# Side-chain swaps in a nanobody against Tribonema minus dUTPase

The nanobody covers a patch of deoxyuridine 5'-triphosphate nucleotidohydrolase (dUTPase) from Tribonema minus formed by a helical stretch rich in basic residues, adjoining loops and a strand bearing a tyrosine. CDR3 makes most of the starting contacts, with CDR2 alongside. All structures and binding outcomes here are computational predictions, not measurements.

Target sequence: MLNVQRLSENATLPTRAHNAVGFDLYSAHSAVIPAHNNALVETDLSMQVPESAYGRITNKRRLGLKNKLEVYAGIVDGTHTGNVGVVLFNHADEDVTVNKGDCIAQLILEQVVIAQIKEGNNVYA

Starting nanobody: QVQLQESGGGLVQAGGSLRVSCAASGRTSSLAAIAWFRQAPGKEREFLAAMLRGGITSYGDSVRGRFTISRDYAKNSVDLQLDGLRPEDTAVYYCAAILELNLLRLPGNYDYWGQGTQVTVSS

Residues are numbered sequentially along each chain, not by an antibody scheme. Each round makes a swap in the template, the best design so far, and is judged against it.

## Round 1: D111H

The CDR3 swap D111H is predicted to be strongly deleterious. D111 forms a salt bridge with R62 in the target's helix, and with histidine the nanobody has no reliable modelled placement. Losing the negative charge opposite this arginine is the likely cause.

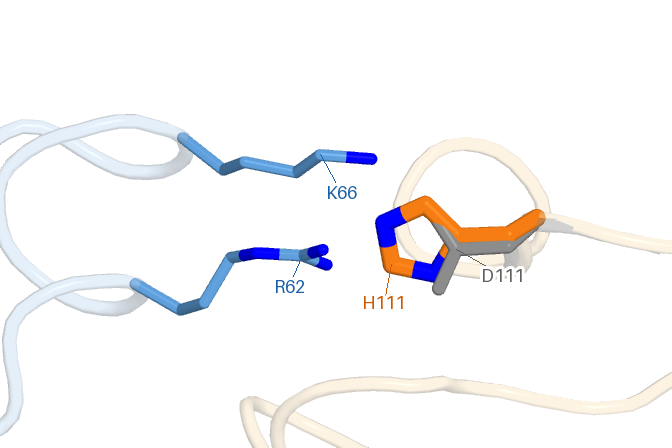
D111H laid onto the template's pose near target R62 and K66, with the old side chain gray, the new one orange and target residues blue. These views use one predicted model apiece and draw its polar contacts as dashes; the text counts only contacts that most of the models share.

## Round 2: L104Q

L104Q, in CDR3, is predicted to be deleterious. Glutamine keeps leucine's backbone hydrogen bond to target D102, packs against that residue and adds bonds to the backbone of target G101 and C103. Neighboring binder residues gain hydrogen bonds too, but binder R64 moves close to target K100. Repulsion between these positive charges may outweigh the gains.

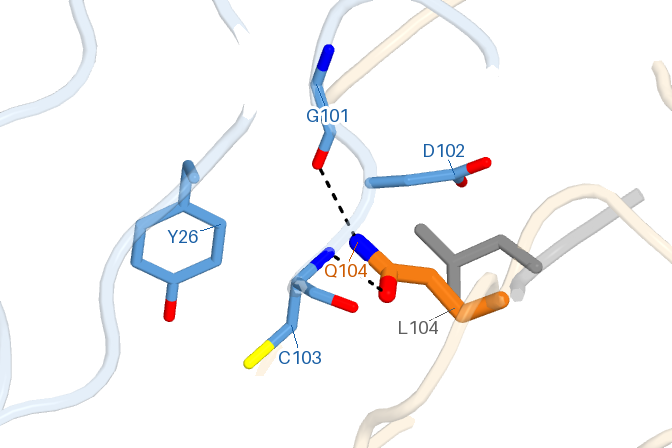
L104Q with target Y26, G101, D102 and C103.

## Round 3: E100L

A strongly deleterious effect is predicted for E100L in CDR3. The glutamate rests against target R62, whereas the leucine variant finds no dependable pose. Leucine offers a packing surface but no charge, suggesting that packing alone is insufficient here.

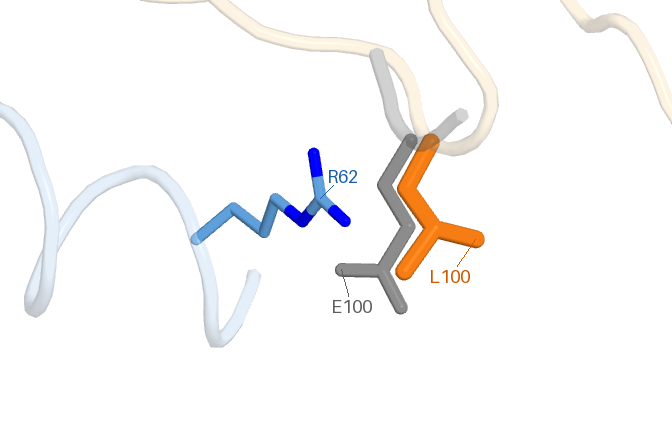
E100L with target R62.

## Round 4: E100R

E100R is also predicted to be strongly deleterious. The glutamate lying against target R62 becomes a positive residue, and the modelled complex turns uncertain. Facing one arginine with another plausibly replaces attraction with repulsion.

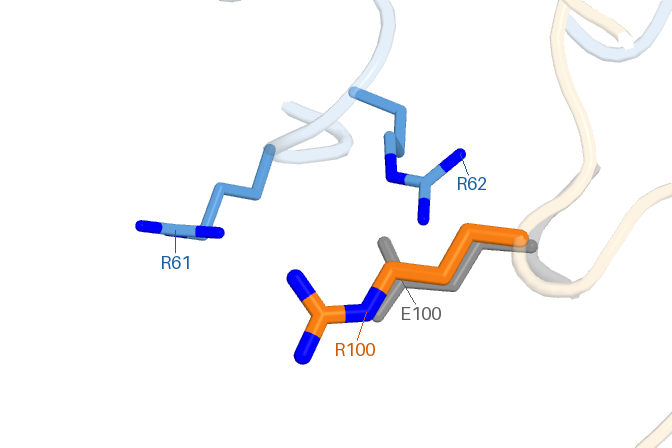
E100R laid onto the template's pose near target R61 and R62.

## Round 5: R105S

Shortening the CDR3 arginine through R105S is predicted to be highly deleterious. R105 lies against target loop residue N99, and with serine no convincing arrangement emerges. Serine may be too short to reach, although that contact hardly explains so large an effect.

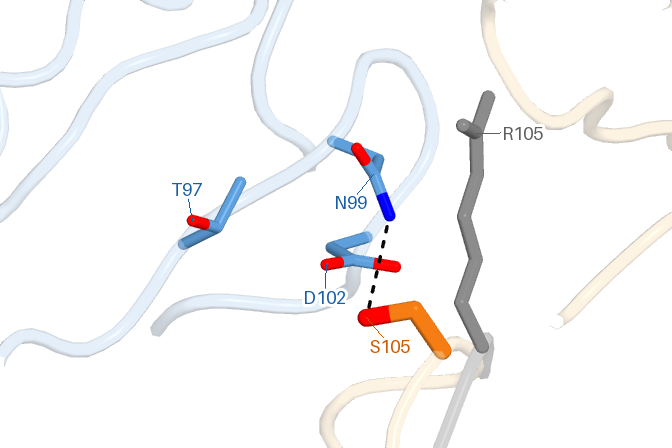
R105S with target T97, N99 and D102.

## Round 6: N109S

For N109S in CDR3, the predicted effect is roughly neutral. Serine preserves asparagine's hydrogen bond to target N67, so a smaller polar group appears adequate.

Elsewhere, gains and losses seem to balance. Binder L99 gains packing on target R62, and binder L103 on target L69 and V98. Binder I56, N102 and G108 lose their contacts with target T12, R62 and K66, respectively. The starting design remains the template.

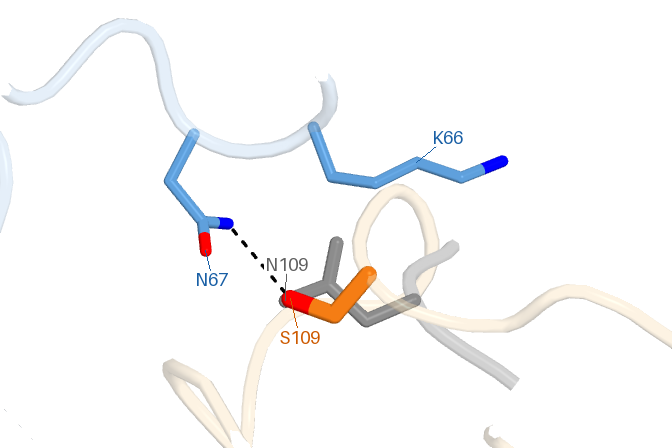
N109S with target K66 and N67.

## Round 7: N102I

N102I, in CDR3, is predicted to be beneficial. Asparagine packs against target R62 and L63 and hydrogen-bonds to N67. Isoleucine gives up that bond but extends the packing to K66, and its backbone pairs with that of target C103. A branched hydrocarbon probably suits the leucine and the aliphatic stems of these basic residues.

Nearby, binder E100 now packs against target K60, binder L101 bonds to K60 through its backbone, and binder N109 meets target K66. The N102I design becomes the template.

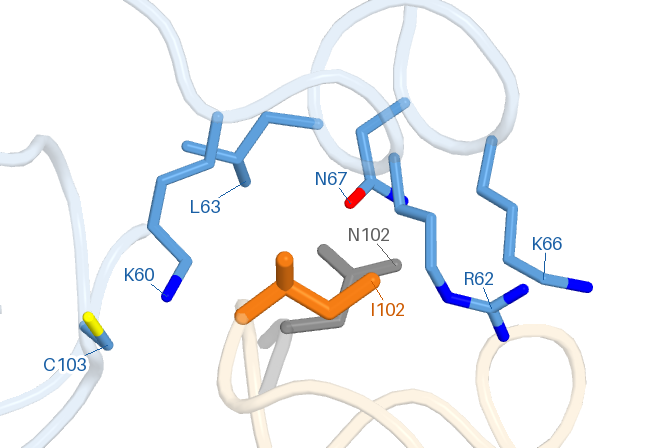
N102I with target K60, R62, L63, K66, N67 and C103.

## Round 8: E100R

On the new template, E100R is again predicted to be strongly deleterious. E100 here packs against and forms salt bridges with target K60 and R62. Arginine cannot make those bridges, and the variant has no trustworthy pose, consistent with a charge mismatch.

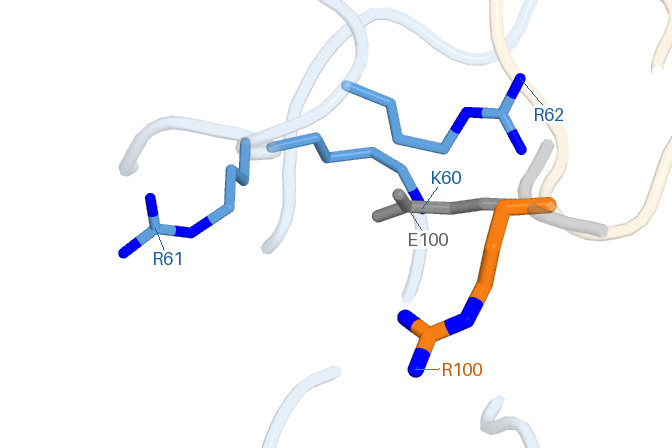
E100R with target K60, R61 and R62.

## Round 9: N109E

The prediction for N109E is sharply deleterious. N109 touches target K66 and hydrogen-bonds to N67, but glutamate leaves the nanobody's placement unresolved despite the nearby lysine. Given the earlier tolerance of serine, this position may need a short, uncharged group that can donate a hydrogen bond.

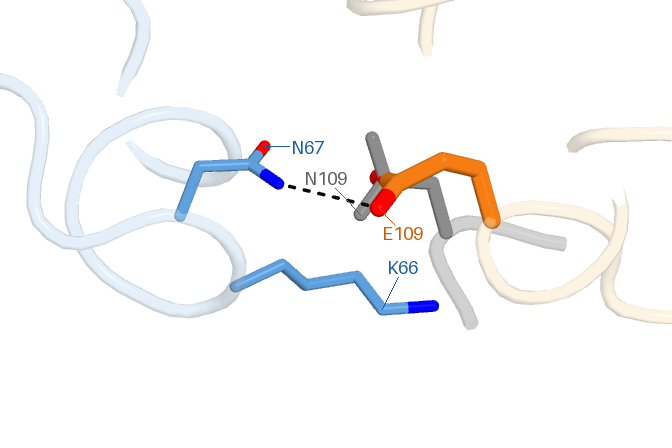
N109E with target K66 and N67.

## Round 10: E100Q

E100Q is predicted to be strongly deleterious. Glutamine still lies against target R62, but the packing on K60 and the salt bridges to both residues disappear. Because glutamine is nearly the same shape as glutamate, this is the clearest indication that the charge itself matters.

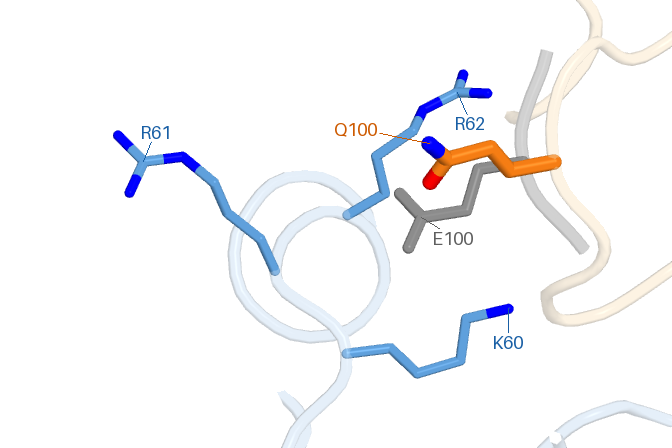
E100Q with target K60, R61 and R62.

## Round 11: S58E

In CDR2, S58E is predicted to be highly deleterious. Serine only grazes target K100, and glutamate merely brushes K100 and G101 without forming a salt bridge. Binder L101 also loses its backbone bond to target K60. An unpaired charge beside the loop may disturb the fit.

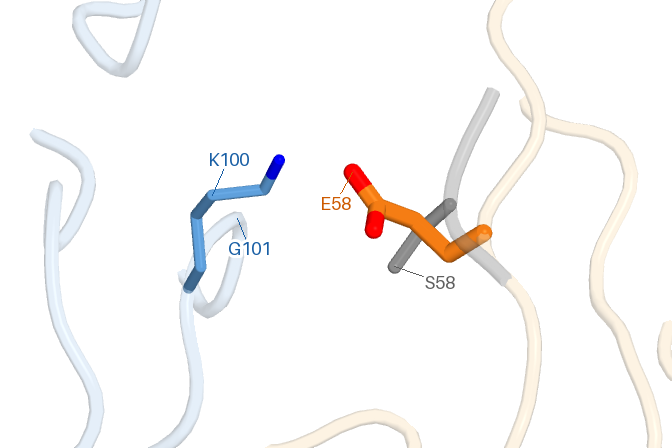
S58E with target K100 and G101.

## Round 12: S58N

A beneficial effect is predicted for S58N. Serine's marginal contact becomes a hydrogen bond from asparagine to the backbone of target K100. The amide seems to have the right reach for this loop. S58N joins N102I in the template.

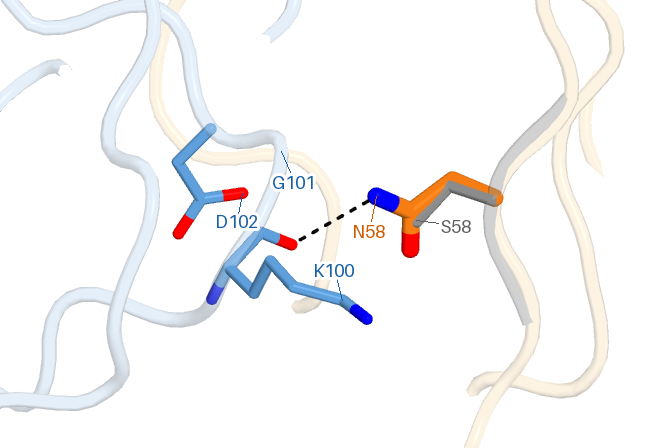
S58N with target K100, G101 and D102.

## Round 13: L101Y

L101Y, in CDR3, is predicted to be strongly deleterious. Leucine packs against target Y26 and C103 and makes a backbone hydrogen bond to K60, while tyrosine retains only the C103 contact. Binder L52 also leaves target Y26, and binder E100 loses a bond that the template makes to the backbone of target R62. The ring is probably too bulky, displacing its neighbors.

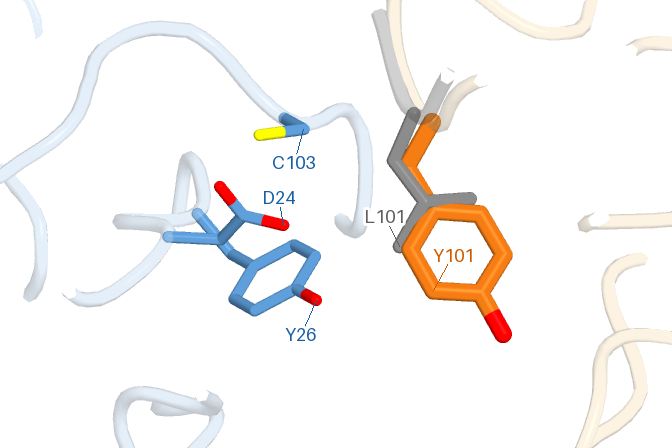
L101Y with target D24, Y26 and C103.

## Round 14: I102N

The reversion I102N is predicted to be deleterious. In this template, isoleucine touches target K60, R62, L63 and K66 and pairs with the backbone of C103, but asparagine keeps only L63. Binder E100 loses its packing on K60 and its bond to the R62 backbone, and binder L101 its bond to K60. As in round 7, isoleucine appears to help seat the surrounding loop.

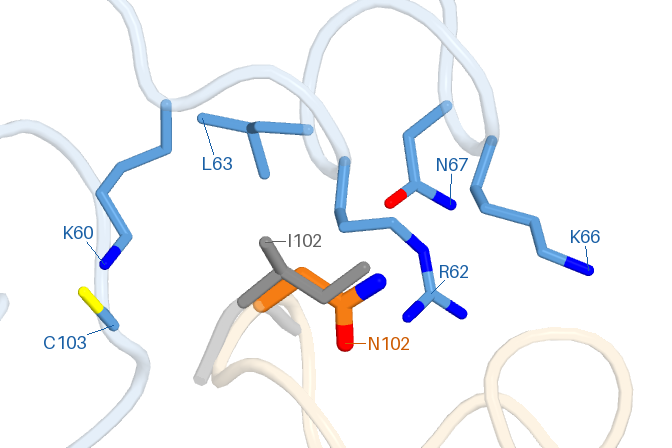
I102N with target K60, R62, L63, K66, N67 and C103.

## Round 15: N58I

N58I carries a strongly deleterious prediction. Isoleucine rests against target G101, but its side chain cannot reproduce asparagine's hydrogen bond to the K100 backbone. Binder E100 also loses its bond to the backbone of target R62. Nonpolar contact seems a poor substitute at this loop.

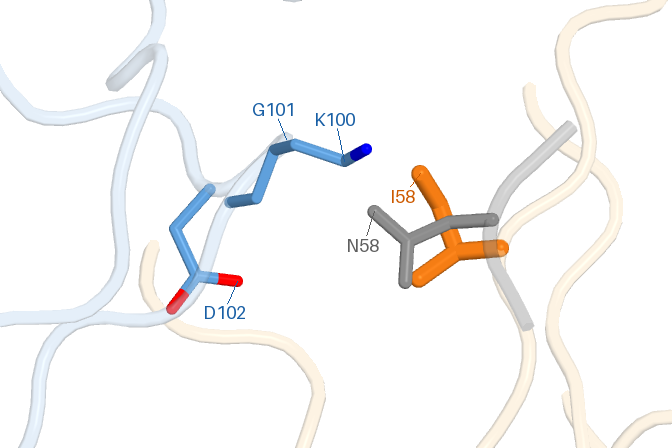
N58I with target K100, G101 and D102.

## Round 16: N58Q

Lengthening the amide through N58Q is predicted to be deleterious. Glutamine lies against target G101 instead of bonding to the K100 backbone, and new packing between binder L99 and target R62 does not compensate. The extra methylene probably carries the amide out of position.

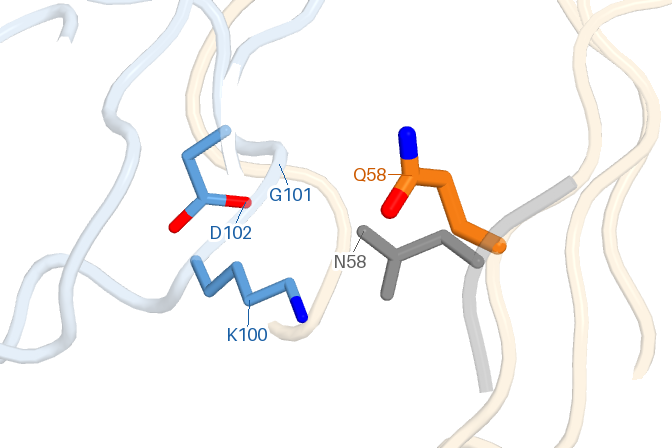
N58Q with target K100, G101 and D102.

## What the predictions favor

The best design is the round 12 template, carrying S58N and N102I. Its modelled interface is confident, and it is predicted to bind much better than the starting nanobody.

Final nanobody: QVQLQESGGGLVQAGGSLRVSCAASGRTSSLAAIAWFRQAPGKEREFLAAMLRGGITNYGDSVRGRFTISRDYAKNSVDLQLDGLRPEDTAVYYCAAILELILLRLPGNYDYWGQGTQVTVSS

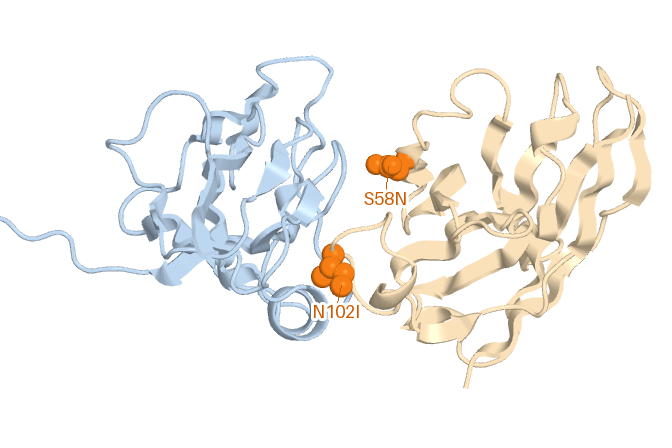
The whole final complex, with the target pale blue, the binder pale orange and side chains that differ from the start as orange spheres.

The predictions favor acidic binder residues opposite the target's basic patch: E100 against K60 and R62, and D111 against R62. Between these positions, they favor aliphatic side chains, with L101 against target Y26 and C103, and I102 across target K60, R62, L63 and K66. Binder L104, which bonds to target D102 through its backbone, and R105, which lies against target N99, are best retained. Short, neutral polar groups suit the remaining sites tested: asparagine at binder position 58 for the target K100 backbone, and asparagine or possibly serine at 109 for target N67.

The changes to avoid are removing either acidic charge, enlarging L101 to tyrosine, putting a polar amide at 102 or 104, and shortening R105 to serine. Longer or nonpolar side chains in place of N58 are also disfavored, as is glutamate at 58 or 109, even though a target lysine lies near each.